Side-chain replacements in a minibinder for a plant ACT domain protein

The starting design was a helical minibinder of 94 residues, modelled against the ACT domain-containing protein ACR of flowering plants (Mesangiospermae), or possibly one domain of it. All structures and effects on binding described here came from computation, not experiment.

Target sequence: MFHFSLLVVESADRPGLLVDLVKIIADINITVQSGEFDTEGLLAKAKFHVSYRGKPLIKALQQVLANSLRYFLRRPTTEDASF

Starting binder: SSDSHPFRLFIFELSGLSKEEKEEYVEEVMAGAGDDPEGKEEVREAYEEFAERVEEIKADDDLSLEEKERRFKRAFQRYLDNLMRILSEAEAQQ

Backbone model:
């Protein structure tokens, strides 16, 4: 019986990517048991064993979390920080 | 060097997406609710609350860039937590 789910996130690699992913995941009440981070050229693939509210993430939650994180990280724009 | 802080800038850059790109994202998230119209509506409401909060932060000229980045990140984290709750509840009802 697994207590955790496997979350896979693919993104363009950049400095601080792993730290940002771990911090966002931890700050939304997801428990991270372990993680792997692998880079291949300009691409990063992160794998996390995660649970939410003491349970494995159901598939829909896994997909939404991965899509939201990828959406958040996928949209590089100009490096202009002005808002 | 830590001077650039590129990942903090991503939170600001989310606000630069076109209306069409934002709607496509929201539709993908709503699909996670499956055949739960109430769950889909709650997803859209959670996103709209997040987007409105982002606009409020952008418009506040009294905030430093660093303070704006902290508030964007907190708003995004709260939005994701809401999504996890909504979609977990929708799945339990199916």
């Amino acid at each position: 019986m697994f207590h955790f789910s496997l979350l896979v996130v693919e993104s363009a690699d950049r400095p601080g990517l792993l730290v940002d992913l771990v911090k966002i995941i931890a700050d939304i009440n997801i428990t991270v048991q372990s993680g792997e981070f692998d880079t291949e050229g300009l691409l990063a693939k992160a794998k996390f064993h995660v649970s939410y509210r003491g349970k494995p993430l159901i598939k829909a939650l896994q997909q939404v979390l991965a899509n939201s994180l990828r959406y958040f990280l996928r949209r590089p724009t100009t490096e202009d920080a002005s808002f | 060097s830590s001077d650039s802080h590129p990942f903090r800038l991503f939170i600001f850059e989310l606000s630069g997406l076109s209306k069409e790109e934002k709607e496509e994202y929201v539709e993908e998230v709503m699909a996670g609710a499956g055949d739960d119209p109430e769950g889909k509506e709650e997803v859209r409401e959670a996103y709209e609350e997040f987007a409105e909060r982002v606009e409020e932060i952008k418009a506040d000229d009294d905030l430093s860039l660093e303070e704006k980045e902290r508030r964007f990140k907190r708003a995004f984290q709260r939005y994701l937590d809401n999504l996890m709750r909504i979609l977990s509840e929708a799945e339990a009802q199916q």

The binder's first helix laid Phe10 and Leu14 against target Phe72, and Phe12 and Ser15 against target Phe83, while loop residue Leu17 met target Tyr71. On the second helix, Glu21 formed a salt bridge with target Arg75, Tyr25 hydrogen-bonded to target Ser68, and Val29 touched target Val64. The third helix brought Lys58 to target Phe83. On the fourth, Gln77 met target Ile28, and Met84 and Leu87 shared target Leu61. Each trial altered the incumbent, the best binder up to that point.

Trial 1. The replacement p.Met84Phe put a ring in place of the flexible chain resting on target Leu61. Its predicted binding was indistinguishable from the incumbent's, and it was not kept. The pose shifted and Phe84 touched both Leu61 and Tyr52 of the target, suggesting room for either hydrophobic side chain.

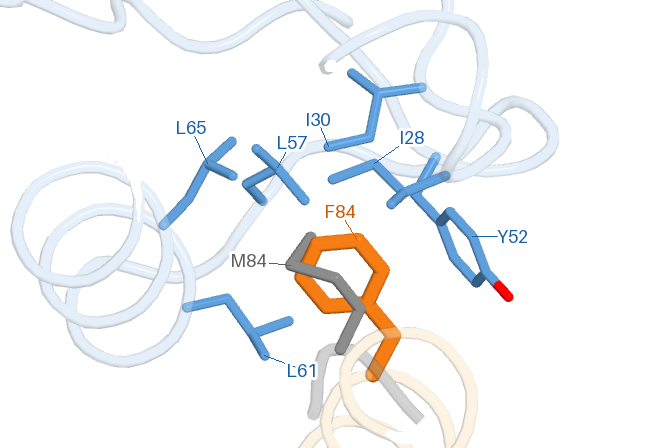
The p.Met84Phe site near target Tyr52 and Leu61, with the old side chain gray, the new one orange and target residues blue. These views use one predicted model apiece and draw its polar contacts as dashes; the discussion ignores those that don't recur across predictions.

Trial 2. The replacements p.Phe10Tyr and p.Glu21Ile altered the residues that met target Phe72 and Arg75, respectively. Together they seemed to hurt predicted binding. The variant could not be placed reliably, so the effects of adding a hydroxyl and removing a charge remained unresolved.

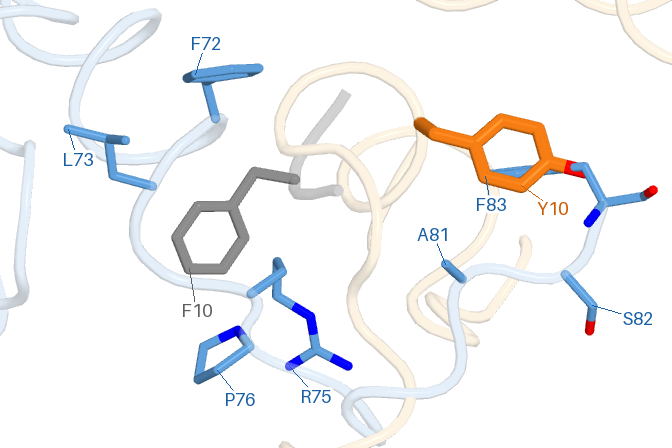
The p.Phe10Tyr site, overlaid on the earlier pose, near target Phe72, Leu73 and Phe83.

Trial 3. In p.Phe12Trp, the ring lying against target Phe83 was enlarged. Modelled with the target, the variant was seemingly a weaker binder. No dependable pose emerged; the indole may have fitted a site suited to phenylalanine poorly.

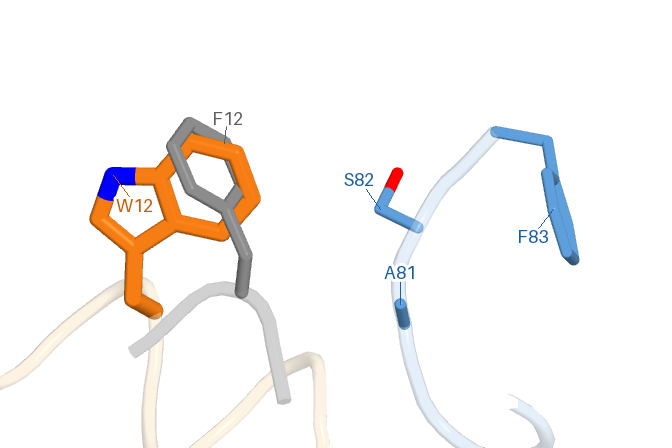
The p.Phe12Trp site beside target Ala81, Ser82 and Phe83.

Trial 4. The replacement p.Gln77Glu charged a side chain that touched target Ile28. With it, predicted binding weakened. The pose was uncertain, but a carboxylate would plausibly be unwelcome beside that hydrophobic residue and the target's acidic Asp27.

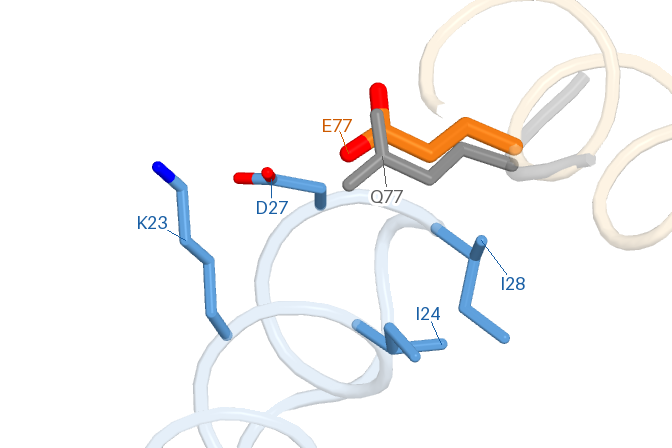
The p.Gln77Glu site, overlaid on the earlier pose, near target Asp27 and Ile28.

Trial 5. In p.Leu87Tyr, an aliphatic contact with target Leu61 became aromatic. This yielded a looser binder in the model. No arrangement was convincing, and the longer, polar-tipped ring may have crowded the target helix.

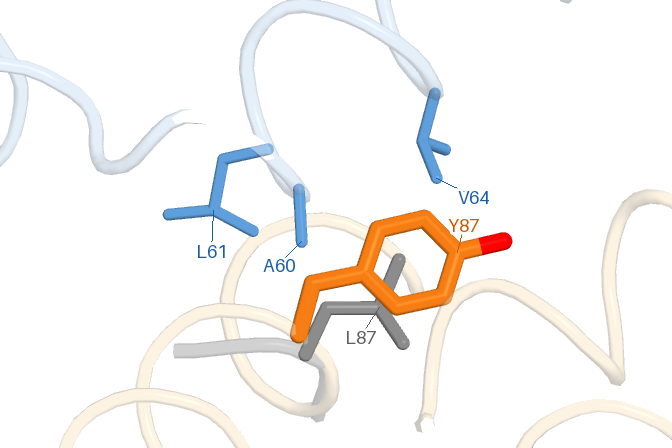
The p.Leu87Tyr site, overlaid on the earlier pose, near target Ala60, Leu61 and Val64.

Trial 6. The replacement p.Glu13Val changed a residue that only grazed target Arg75, Pro76 and Glu79. Computed affinity declined relative to the incumbent. The pose was unreliable and the faint original contacts explained little, although valine's branched side chain generally suits helices poorly.

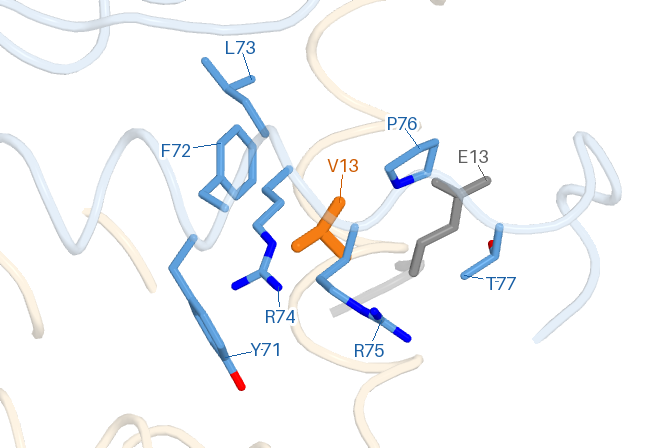
The p.Glu13Val site, overlaid on the earlier pose, near target Tyr71, Phe72 and Arg75.

Trial 7. In p.Lys73Glu, the charge was reversed at a position without persistent target contacts. Set against the incumbent, its predicted binding was inferior. The variant found no clear placement; repulsion from nearby target Asp27 was one possible cause.

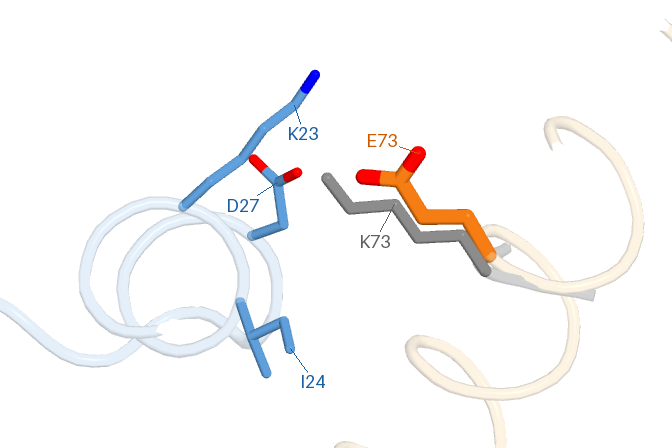
The p.Lys73Glu site, overlaid on the earlier pose, near target Lys23, Ile24 and Asp27.

Trial 8. The replacement p.Phe76Asn exchanged a ring that brushed target Ser68 and Phe72 for a small amide. It appeared to harm modelled binding. No trustworthy complex resulted, perhaps because the ring had supported the binder's own hydrophobic packing.

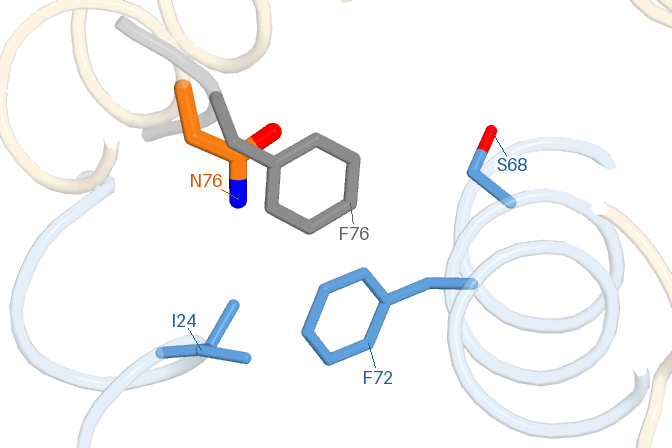
The p.Phe76Asn site, overlaid on the earlier pose, near target Ile24, Ser68 and Phe72.

Trial 9. In p.Tyr25His, the residue that lay against target Ser68 and hydrogen-bonded to it was shortened. The modelled variant seemed a weaker binder. Its pose was doubtful, and histidine may have lacked the reach to do both jobs.

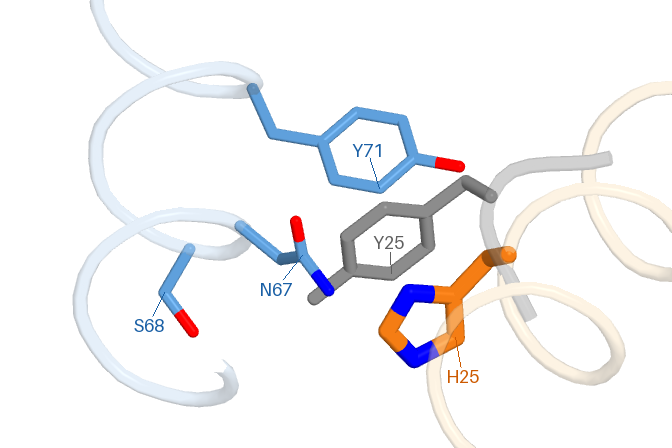
The p.Tyr25His site beside target Asn67, Ser68 and Tyr71.

Trial 10. The replacements p.Phe10Leu and p.Glu21Val revisited the contacts with target Phe72 and Arg75. Predicted binding held steady, and the incumbent stayed. In a shifted pose, Leu10 still met target Phe72 and Val21 rested on target Tyr71. Neither the ring nor the salt bridge therefore seemed indispensable in this design.

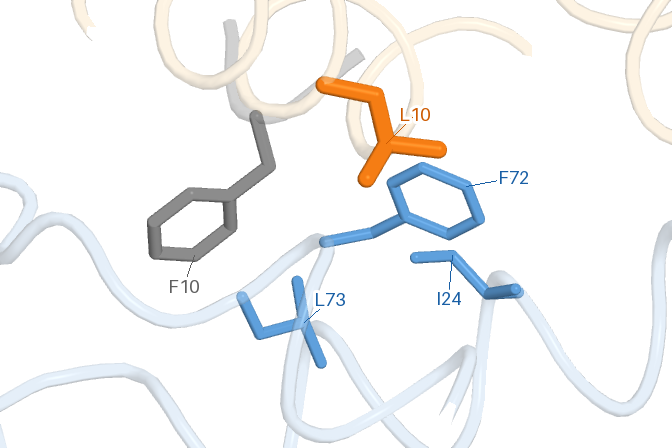
The p.Phe10Leu site, with the old binder overlaid on the new pose, near target Ile24, Phe72 and Leu73.

Trial 11. The replacement p.Gly16Asn added a side chain to the first helix where there was no stable target contact. It yielded a far tighter predicted binder, which became the incumbent. Asn16 made no lasting contact either, but the pose moved. Binder Leu9 took up target Phe72 as Leu14 left it, Phe10 reached target Ser68, and Glu28 formed a salt bridge with target Arg70. The benefit was presumably indirect, perhaps from restricting a flexible backbone.

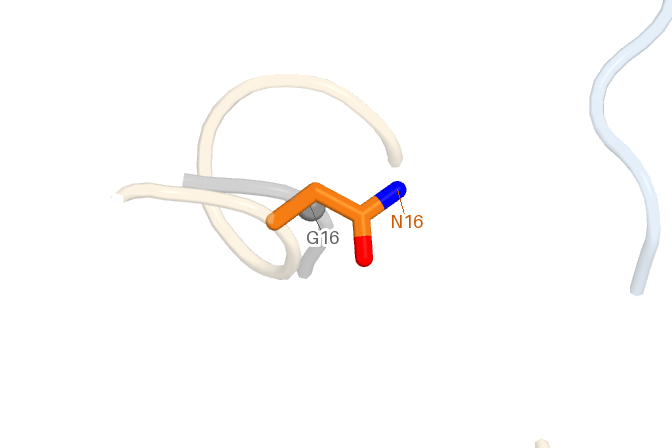
The p.Gly16Asn site, with the old binder overlaid on the new pose and no target residue near enough to draw.

Trial 12. In the new pose, binder Asp81 hydrogen-bonded to target Tyr52 and paired with target Arg53; p.Asp81Tyr made it aromatic. Computed affinity fell far below the incumbent's. Tyr81 met target Ile28 instead, and the binder shifted, gaining contacts with target Phe72 while its Pro6 left target Asp20, Lys23 and Ile24. The acid had probably anchored the fourth helix to this target loop.

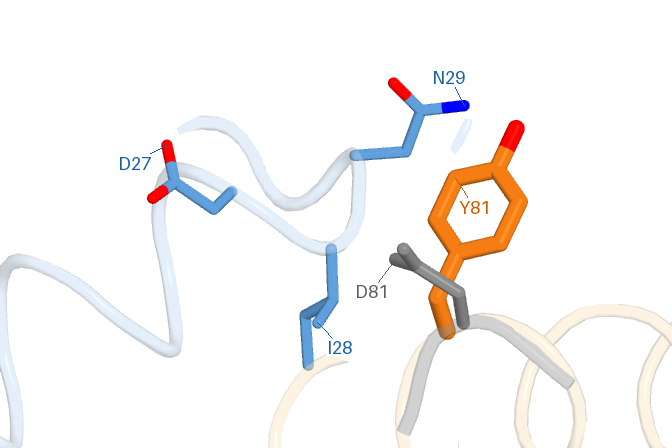
The p.Asp81Tyr site, with the old binder overlaid on the new pose, near target Asp27, Ile28 and Asn29.

Trial 13. The replacements p.Glu21His and p.Lys73His altered residues now salt-bridged to target Arg74 and Asp27, respectively. Against the incumbent, predicted binding was far inferior. His21 touched target Tyr71 and His73 still touched Asp27, but both bridges vanished, as did hydrogen bonds from binder Gln77. Mostly neutral histidine probably substituted poorly for a charge, though neither replacement was isolated.

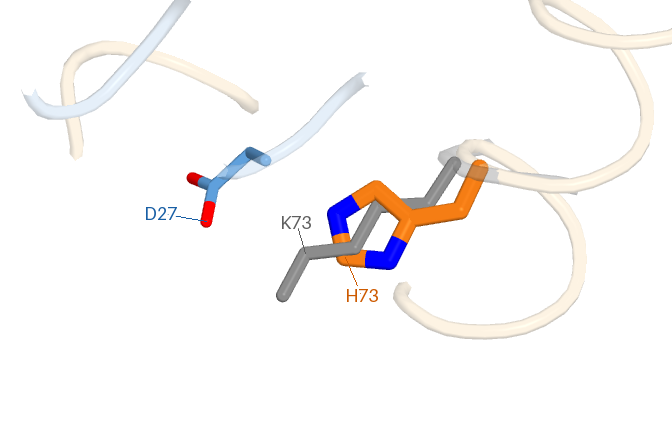
The p.Lys73His site beside target Asp27.

Trial 14. In p.Leu14Phe, the side chain now resting on target Ser68 was enlarged. This seemed to hurt predicted binding severely. Phe14 scarcely reached Ser68, binder Glu13 and Tyr25 lost target Tyr71, and the bridge to target Arg70 broke. The rigid ring probably disturbed the fit of the first two helices.

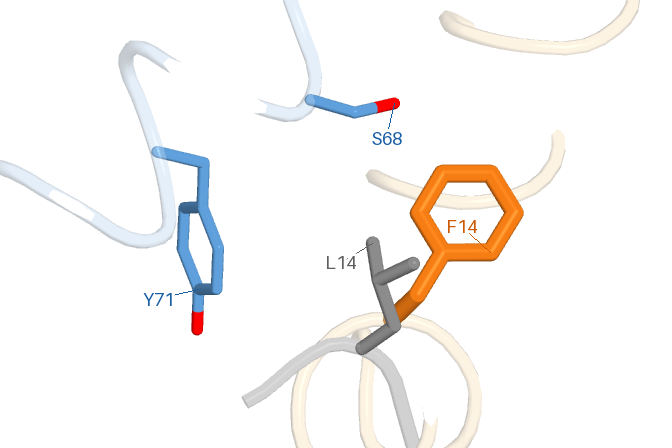
The p.Leu14Phe site beside target Ser68 and Tyr71.

Trial 15. The replacement p.Phe12Met removed the ring lying on target Ala81 and Phe83. In the modelled complex, the variant appeared a weaker binder. Met12 held no consistent contact; binder Glu21 gained target Tyr71, but Tyr25 lost it and Gln77 left target Asp27 and Ile28. With tryptophan also disfavored, the position seemed to prefer phenylalanine's particular shape.

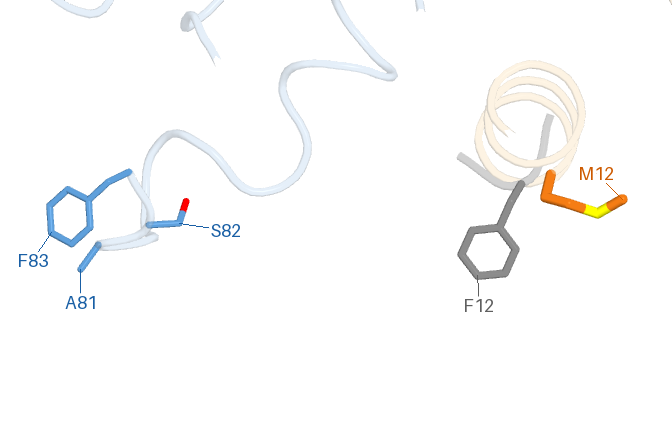
The p.Phe12Met site beside target Ala81, Ser82 and Phe83.

Trial 16. Here p.Phe12Met was combined with p.Leu9Asn, at a residue touching target Phe72 and Thr77. With the pair, predicted binding weakened. Asn9 retained only Phe72, and Met12 was again disengaged. Since p.Phe12Met alone had been unfavorable, asparagine evidently gave no rescue, but its own cost was unclear.

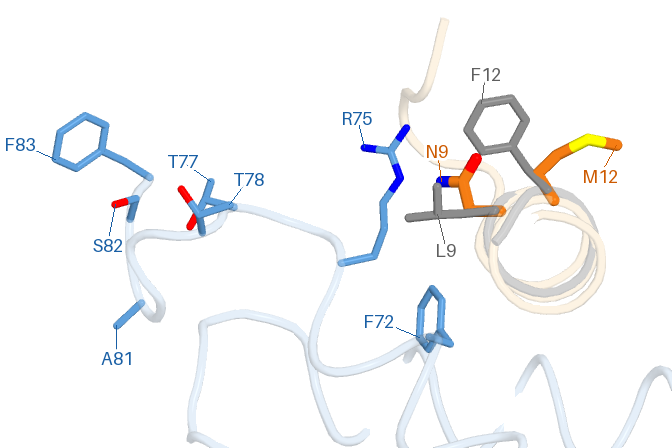
The p.Leu9Asn and p.Phe12Met sites near target Phe72, Thr77 and Phe83.

Trial 17. The replacements p.Glu13Ser and p.Gln77Ile were made together. Glu13 had lain against target Tyr71, Phe72 and Arg75, salt-bridging the last, while Gln77 had touched target Ile28 and hydrogen-bonded to target Asp27 and Tyr52. The pair yielded a tighter predicted binder and became the incumbent. Ser13 kept those neighbors but traded the bridge for a hydrogen bond to the Phe72 backbone, and binder Leu14 gained Tyr71. Ile77 gave up the hydrogen bonds and stayed on Ile28. A closer approach by serine or a better hydrophobic match by isoleucine could have been responsible.

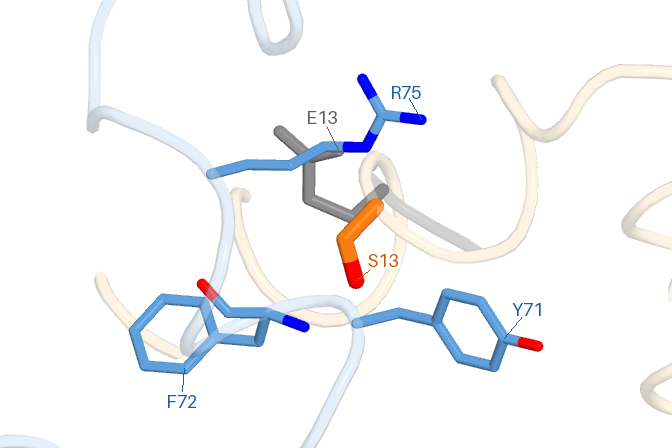
The p.Glu13Ser site beside target Tyr71, Phe72 and Arg75.

Trial 18. The replacements p.Phe7Ala and p.Lys73Arg changed a ring covering target Ile24, Asp27 and Ile28, and the lysine that paired with Asp27 near target Lys23. Computed affinity dropped far below the incumbent's. Ala7 touched only Asp27, Arg73 touched it without a salt bridge, and binder Ser13 and Leu14 lost target Tyr71. Either the uncovered hydrophobic patch or the missing ion pair might have loosened the interface.

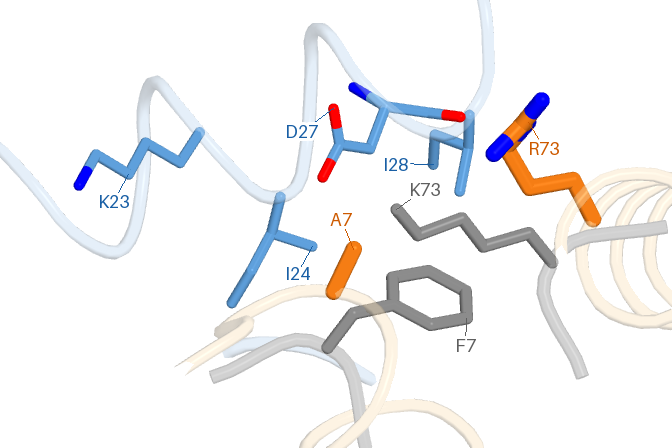
The p.Phe7Ala and p.Lys73Arg sites near target Lys23, Ile24, Asp27 and Ile28.

The best design carried p.Glu13Ser, p.Gly16Asn and p.Gln77Ile. It had a confidently modelled interface and far better predicted binding than the start.

Final binder: SSDSHPFRLFIFSLSNLSKEEKEEYVEEVMAGAGDDPEGKEEVREAYEEFAERVEEIKADDDLSLEEKERRFKRAFIRYLDNLMRILSEAEAQQ

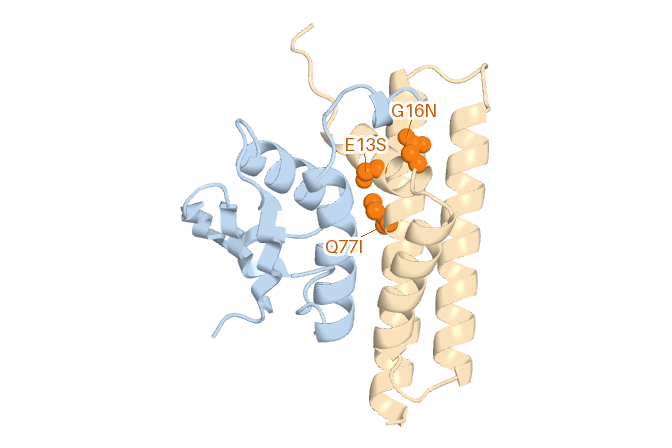
The final complex, with the target pale blue, the binder pale orange and side chains differing from the start as orange spheres.

The predictions favored hydrophobic cover along the target's helices. Binder Phe7, Phe10, Phe76 and Ile77 covered target Ile24 and Ile28, while Leu80, Leu83, Met84 and Leu87 lined the region of target Ala60 and Leu61. Binder Leu9, Phe10, Ser13, Leu14, Leu17 and Tyr25 enclosed target Ser68, Tyr71 and Phe72. Around these patches, the favored design placed binder Asp81 against target Tyr52 and Arg53, Lys73 against target Asp27, and Glu21 against target Arg74, although the evidence for the last two bridges came from paired replacements.

The models also preferred asparagine to glycine at binder position 16 and phenylalanine at 12, though neither was a firm contact in the final complex, and they favored Ser13 and Ile77 as a pair. They argued against larger rings at binder positions 12, 14 and 87, acids at 73 and 77, valine at 13, histidine at 25, asparagine at 76 and tyrosine at 81.